Nanobody edits against a nuclear transport factor 2 family protein from Actinomadura

The binder, a nanobody, covers a largely helical surface near the N-terminus of its target, a nuclear transport factor 2 family protein from an unclassified Actinomadura. Framework and CDR residues lie along the first helix, and CDR3 also reaches a neighbouring loop. All structures and outcomes here come from computation, and none has been measured.

Target sequence: MTSPVLTDQNRLLVLEAVSRFGASDIAGFTELLGEDFVSHNPRVAHDPATQSGRQAFADFLSGPGSAHLRDATVAAKHVLADDALVAVHTHVATPQGDLATVDLFRLDAGKIVEHWDVVQPVPEQVLHPHGMF

Starting nanobody: QVQLVESGGGLVQAGGSLRLSCAASGRTVSRITTGWFRQAPGKERDIVAAILYGGGSTYYADSVKGRFTISRDNAKNTVYLQMNSLKPEDTAVYYCNALYTSDSSGRVVSSWGQGTQVTVSS

Predicted complex (target, then binder):
């Protein structure tokens, strides 16, 4: 099944990645990705015939498609992990509006190798007192 | 590659305090994720707290939130765990753990300290 230590270390590795992303340390973030990293984010352009998935994701994070994340504050709210996957529920606060995200990462041998995300805008009006976090 | 040496364990009465230290060498603590784990008799080793690379974000297990504080002193290359309001259920061997990228493989690997015993009596 799972090892509690491995699960906790996977959790910490992904929280480290989120911390580097929130600090705009793109080089440090991509250092944690495997070369053949695959992102399922539909906005990440990638032609596998011409570049690695890691480089494609680094290009996306440095490019115009991610500009709305410039100067964002990134706060992990909930983190779920097992021996292969980590899901992070995150509040991304930007001057242009806030996002609630869930990012799912697959770990292999101390590298992040696969990524999925779901992104929802935080509206100006939330219809209940519970908030989105 | 990273060496870790824990200190500060001991015997303390319930409600008391202890400060654990984890002195690191081989890498600066500001460039590694450092955590405290503990292992109680008959239990698996579980995370207690961690301080993350760079920004100093922290993580705490629910069982210690509000009672324990992790901190980093970059000048001394040391990570601390301040443990307040100690309970008998905090009795365990506490291990310092470093997560860092291996120079040879590029993968995240870990190093462990030797452990320090904390015993909380009623």
């Amino acid at each position: 099944m799972t090892s509690p230590v491995l699960t906790d270390q996977n959790r910490l590795l992904v929280l480290e990645a989120v911390s580097r992303f929130g600090a705009s340390d793109i080089a440090g973030f991509t250092e944690l990705l495997g070369e053949d990293f695959v992102s399922h984010n539909p906005r990440v352009a990638h032609d596998p015939a011409t570049q690695s998935g890691r480089q494609a994701f680094a290009d996306f994070l440095s490019g115009p498609g991610s500009a709305h994340l410039r100067d964002a504050t990134v706060a992990a709210k909930h983190v779920l992990a097992d021996d292969a996957l980590v899901a992070v529920h995150t509040h991304v606060a930007t001057p242009q509006g806030d996002l609630a995200t869930v990012d799912l990462f697959r770990l292999d041998a101390g590298k992040i190798v696969e990524h999925w995300d779901v992104v929802q805008p935080v509206p100006e009006q939330v219809l209940h007192p519970h908030g989105m976090f | 590659q990273v060496q870790l040496v824990e200190s500060g364990g001991g015997l303390v009465q319930a409600g008391g305090s202890l400060r654990l230290s984890c002195a690191a060498s081989g890498r600066t603590v500001s460039r590694i994720t450092t955590g405290w784990f503990r292992q109680a008799p008959g239990k698996e080793r579980d995370i207690v707290a961690a301080i993350l690379y760079g920004g100093g974000s922290t993580y705490y297990a629910d069982s210690v939130k509000g009672r324990f504080t992790i901190s980093r002193d970059n000048a001394k290359n040391t990570v601390y765990l301040q443990m307040n309001s100690l309970k008998p259920e905090d009795t365990a061997v506490y291990y310092c753990n470093a997560l860092y990228t291996s120079d040879s493989s590029g993968r995240v690997v870990s190093s462990w300290g030797q452990g320090t015993q904390v015993t909380v009596s009623s």

Residues are numbered sequentially along each chain, without an antibody numbering scheme. Each mutant is made from and compared with the baseline, the best design up to that point.

(1) Y59H with L99I gives a large predicted loss. In the baseline, binder Tyr59 in CDR2 rests against target Arg11 and Leu15, and binder Leu99 in CDR3 against target Gln9 and Leu12. The mutant cannot be placed reliably on the target, so its contacts are unknown. Either the smaller, more polar ring or the shifted branch point could disturb the fit along the helix.

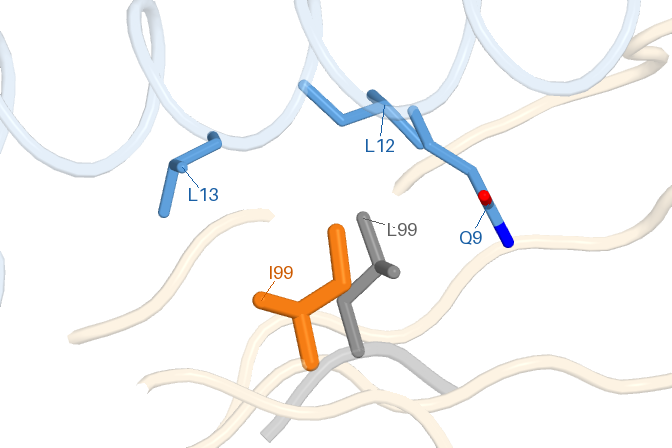
Binder edit L99I beside target Gln9, Leu12 and Leu13, with the old side chain gray, the new one orange and target residues blue. Here and below, any dashes link polar atoms that lie close in one sampled model; the discussion ignores those that don't recur across predictions.

(2) A50V, S57D and S110A are together predicted to impair binding greatly. Binder Val50 still meets target Leu12, and binder Asp57 gains a hydrogen bond to target Ser19, but binder Ala110 lacks the hydroxyl that bonded to target Gln9. Framework contacts with target Pro4 and Val5 also disappear. The bulkier valine may shift the nanobody on the helix, although its effect cannot be separated from the others.

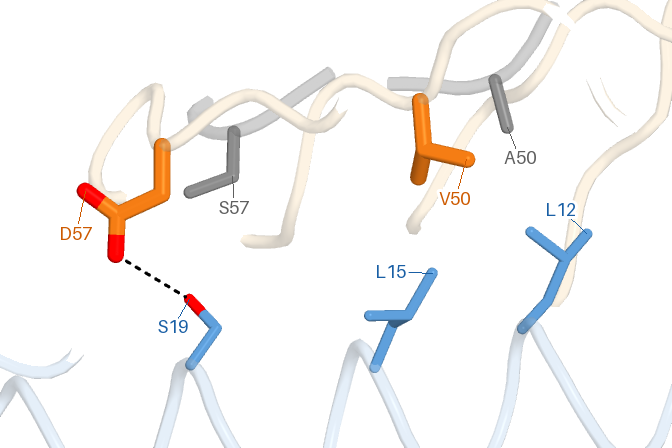
Binder edits A50V and S57D with target Leu12, Leu15 and Ser19.

(3) With Y59E and L99S, predicted affinity is far lower. No dependable complex emerges to show what replaces the contacts with target Gln9, Arg11, Leu12 and Leu15. Glutamate could in principle pair with the arginine, but both edits remove nonpolar surface that covered target leucines, which plausibly costs more.

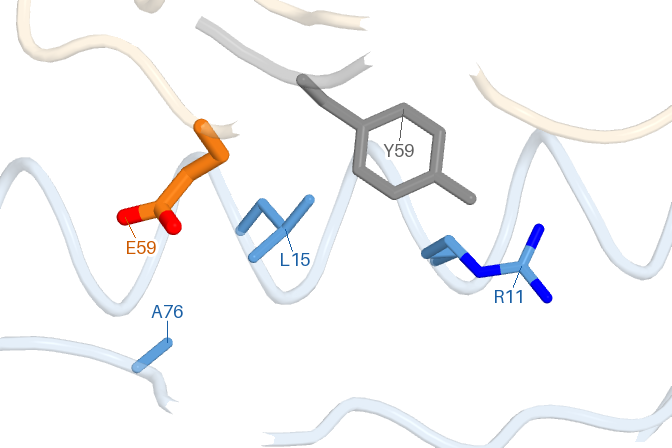
Binder edit Y59E with target Arg11, Leu15 and Ala76.

(4) The mutant carrying Y53R, D103S and V108A is superior by the score and becomes the baseline. Binder Arg53 keeps the tyrosine's contacts with target Glu16 and Arg20 and adds salt bridges to target Glu16 and Asp25, despite the like charge of Arg20 nearby. Binder Ala108 preserves the valine's contacts with target Leu13 and Gly110, and binder position 103 has no steady partner before or after. The new charge pairs are the visible difference, but no edit is isolated.

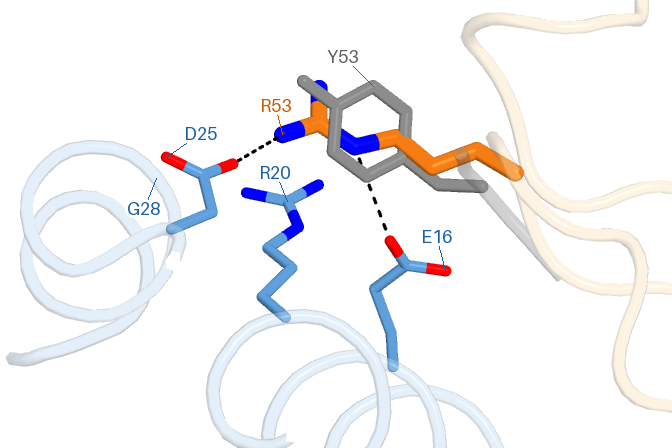
Binder edit Y53R with target Glu16, Arg20, Asp25 and Gly28.

(5) Combining S57P and S110T lowers predicted affinity. In this baseline, binder Ser57 only grazes target Ser19, as binder Ser110 does target Gln9, and both replacements sit more fully against those partners. The contacts therefore do not explain the loss. Proline's backbone restriction or threonine's extra methyl group may carry a cost.

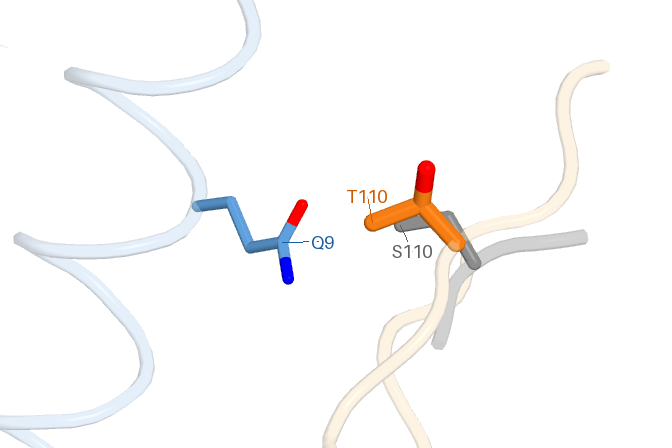
Binder edit S110T beside target Gln9.

(6) R53M with Y59Q is predicted to impair binding. Binder Met53 still lies against target Glu16 but, being uncharged, forms neither salt bridge. Binder Gln59 keeps target Leu15 while giving up the tyrosine's hydrogen bond to Arg11 and its packing against Arg11 and Leu12. The hydrogen bond from binder Thr33 to target Glu16 also goes. Both sites lose contacts, so either could be responsible.

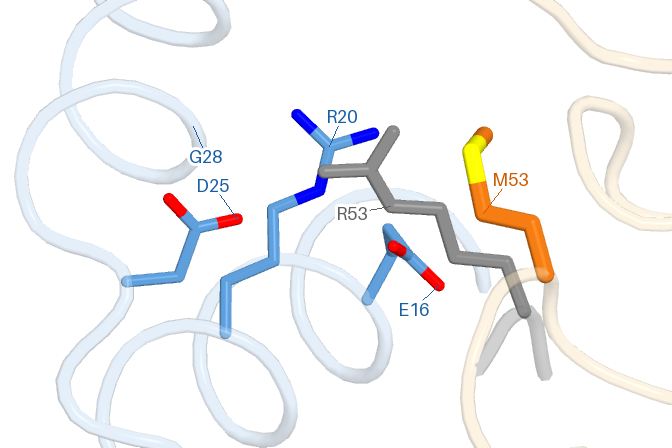
Binder edit R53M with target Glu16, Arg20, Asp25 and Gly28.

(7) L52F and T101L leave predicted affinity about the same, and neither is kept. Binder Phe52 extends the leucine's reach from target Leu15 to Glu16 and Ser19. Binder Leu101 settles against target Glu31 and Leu32, where threonine only brushed the latter. Elsewhere, target Asp8 gains a salt bridge to binder Arg45 but loses its backbone hydrogen bond with binder Ile47, so the changes may offset one another.

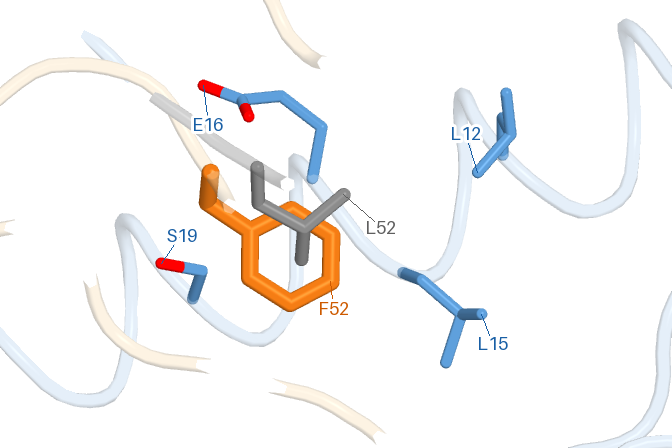
Binder edit L52F with target Leu12, Leu15, Glu16 and Ser19.

(8) G54E with T101I brings a predicted gain, and both edits pass into the baseline. Binder Ile101 turns a marginal touch on target Leu32 into nonpolar packing, while binder position 54 has no steady target contact as either glycine or glutamate. Covering Leu32 may help, but leucine also did so in mutant 7 without a net gain, so an indirect effect of the glutamate remains possible.

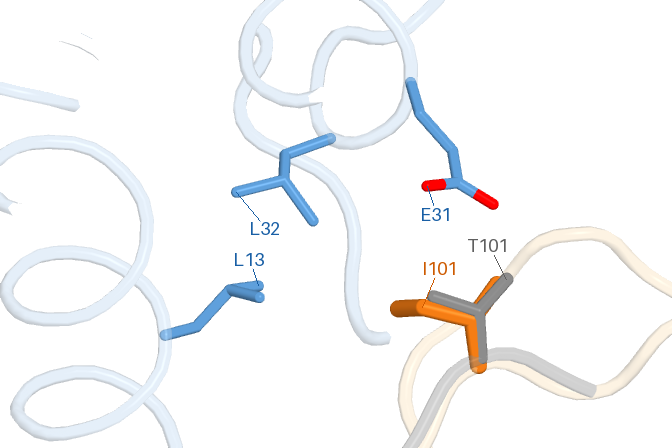
Binder edit T101I with target Leu13, Glu31 and Leu32.

(9) The L52I and Y59A mutant is far inferior by the score. Binder Ile52 adds contacts with target Glu16 and Ser19. Binder Ala59, however, scarcely reaches target Leu15, whereas the tyrosine spanned Arg11, Leu12 and Leu15 and hydrogen-bonded to Arg11. Binder Ile47 and Ala50 also come away from target Leu12. Removal of the ring is the likelier cause, since a similar change in contacts at position 52 was tolerated in mutant 7.

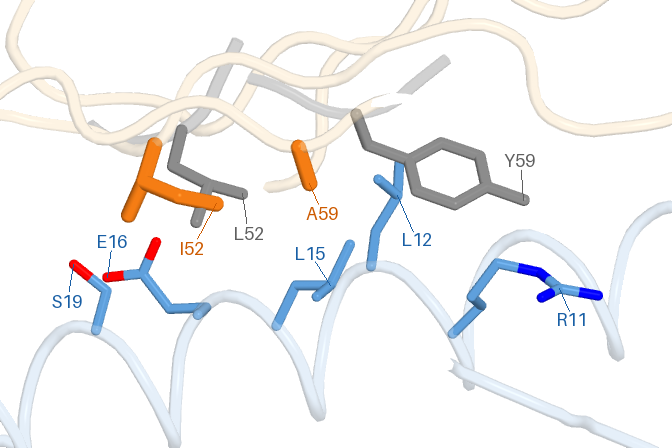
Binder edits L52I and Y59A with target Arg11, Leu12, Leu15, Glu16 and Ser19.

(10) For G55R with R107N, predicted affinity is lower. Binder Arg55 bonds to the backbone of target Ser19 and touches Ala23, where glycine made little contact. Binder Arg107 had stretched along target Ala109, Gly110 and Lys111, bonding to the backbone of target Asp108 and Ala109, and the shorter asparagine holds only Ala109. Reduced coverage of this loop may outweigh the new contacts.

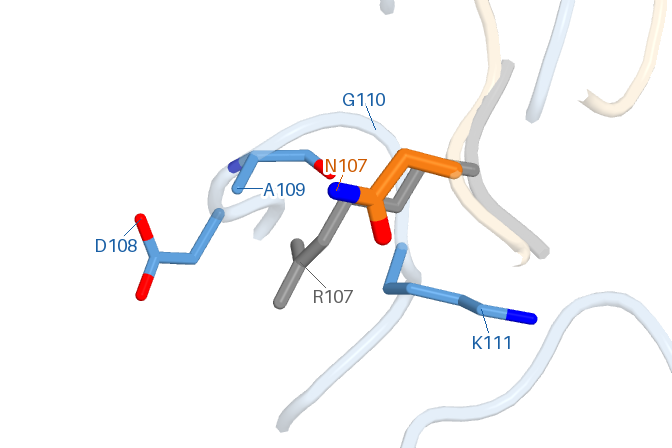
Binder edit R107N with target Asp108, Ala109, Gly110 and Lys111.

(11) T28S, R107K and A108F produce a predicted loss. Binder position 28 stays clear of the target, and binder Phe108 makes the same contacts as alanine with target Leu13 and Gly110. Binder Lys107 keeps the positive charge but loses the hydrogen bonds to the target loop's backbone. This suggests that arginine's guanidinium group offers more than charge, though the phenylalanine's bulk could also contribute.

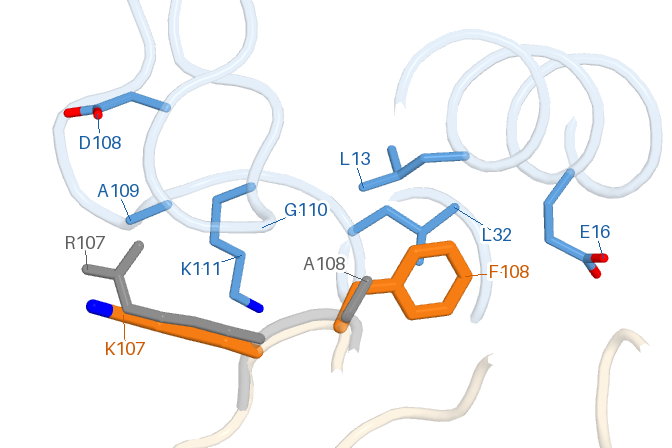
Binder edits R107K and A108F with target Leu13, Glu16, Leu32 and Asp108 through Lys111.

(12) A50F, Y59P and A108Y are predicted to impair binding severely. The mutant has no trustworthy placement, so only the old contacts offer clues. Large rings replace the binder alanines that faced target Leu12 and Leu13, risking crowding, while proline removes the tyrosine that covered target Arg11, Leu12 and Leu15 and may distort the binder's strand.

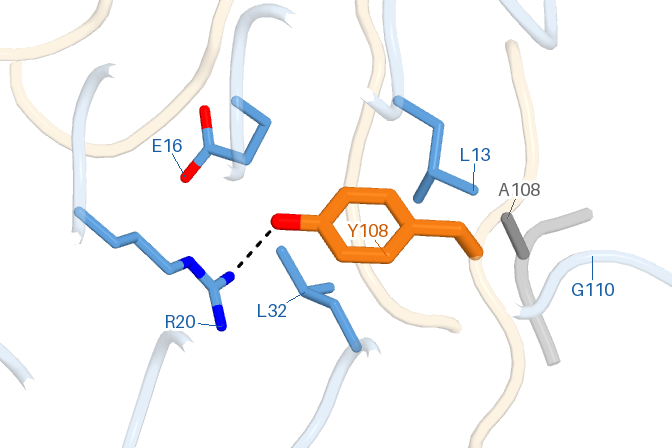
Binder edit A108Y with target Leu13, Glu16, Arg20, Leu32 and Gly110.

(13) With L99R, I101F and S110F, the predicted loss is large. Binder Arg99 leaves target Leu12 for Leu13, bringing a charge to a nonpolar patch. Binder Phe110 cannot form the serine's hydrogen bond to target Gln9, while binder Phe101 stays on target Leu32. The unedited binder Arg107 loses its hold on target Asp108 and Ala109, suggesting that the added bulk displaces CDR3.

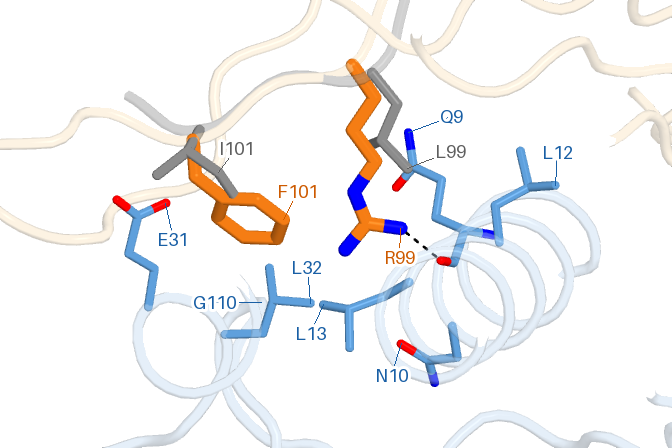
Binder edits L99R and I101F with target residues including Gln9, Leu12, Leu13 and Leu32.

(14) R31S with R53A is about equal by the score, and the baseline stands. Binder position 31 has no steady contact in either form. Binder Ala53 gives up the salt bridges to target Glu16 and Asp25, but it and binder Glu54 now make backbone hydrogen bonds to Glu16, and binder Thr33 meets target Leu12. Either these contacts compensate, or the salt bridges matter less than mutants 4 and 6 suggest.

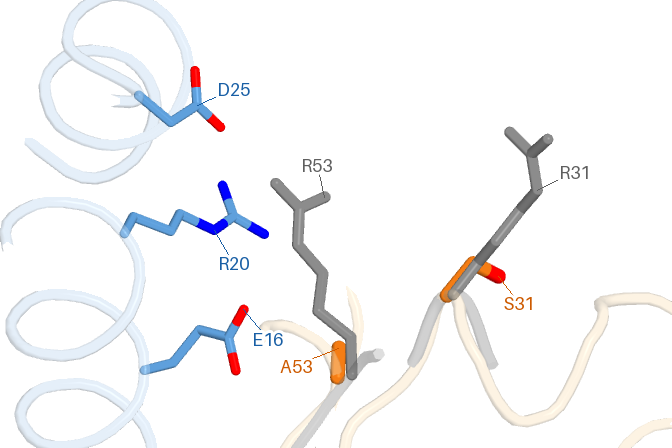
Binder edits R53A and R31S with target Glu16, Arg20 and Asp25.

(15) I101T with G106P is predicted to improve binding, and this mutant becomes the baseline. The restored binder Thr101 stays against target Leu32 and hydrogen-bonds to target Lys111, whereas binder Pro106 loses the glycine's backbone bond to that lysine. Binder Arg53 trades its salt bridge with target Glu16 for one with Glu31, and binder Asn97 bonds to target Gln9. Proline hardly touches the target, so it may act by stiffening CDR3 in a favorable shape, but the two edits are not separated.

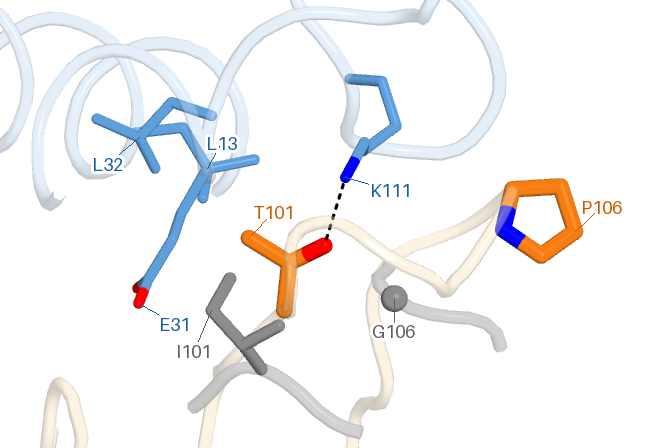
Binder edits I101T and G106P with target Leu13, Glu31, Leu32 and Lys111.

(16) L52R with L99Y gives much lower predicted affinity. In the baseline, binder Leu52 lies against target Leu15 and Glu16, and binder Leu99 against target Gln9 and Leu13. The mutant's position is too uncertain to assign contacts. Both replacements are larger and more polar, and probably fit poorly over the helix's leucines.

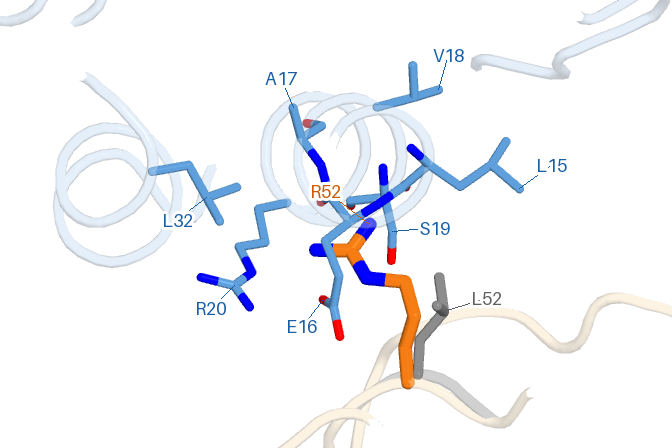
Binder edit L52R, laid onto the earlier design's pose, with target Leu15 through Arg20 and Leu32.

The best design overall is mutant 15, which is far superior to the start by the score and has a confidently predicted interface. It carries Y53R, G54E, D103S, G106P and V108A, with position 101 back at its original threonine.

Final nanobody: QVQLVESGGGLVQAGGSLRLSCAASGRTVSRITTGWFRQAPGKERDIVAAILREGGSTYYADSVKGRFTISRDNAKNTVYLQMNSLKPEDTAVYYCNALYTSSSSPRAVSSWGQGTQVTVSS

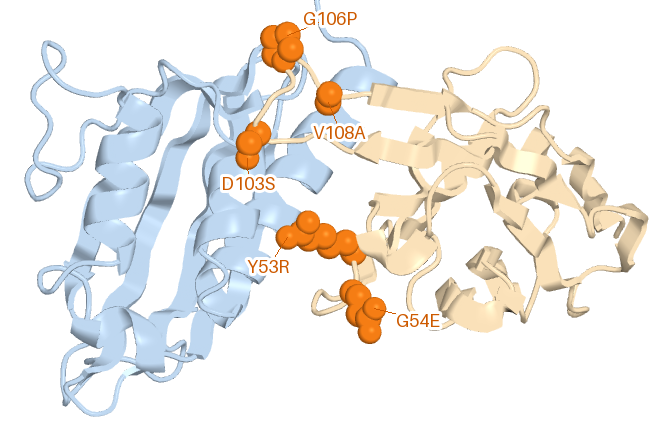
The whole final complex, with the target pale blue, the binder pale orange and side chains that differ from the start as orange spheres.

The predictions favor a binder that covers target Leu12, Leu13 and Leu15 with closely fitting, largely nonpolar side chains: tyrosine at binder position 59, leucine at 99 and a small alanine at 50, supported by Ile47 and a hydrophobic residue at 52. Every mutant altering position 50, 59 or 99 shows a predicted loss, although each carries other edits too. Around this core, they favor small polar binder residues, with Thr33 bonding to target Glu16, and binder Asn97 and Ser110 to target Gln9.

At the target loop around Ala109 and Lys111, the favored CDR3 combines Thr101, Pro106, Arg107 and Ala108, and much of its hydrogen bonding runs through the backbone. Binder Arg53 suits the acidic target residues Asp25 and Glu31, though alanine appears tolerated there. The predictions weigh against removing the ring at binder position 59, putting charge or bulk at 99, enlarging 50, or replacing Arg107 or Ser110, even when contacts are gained elsewhere.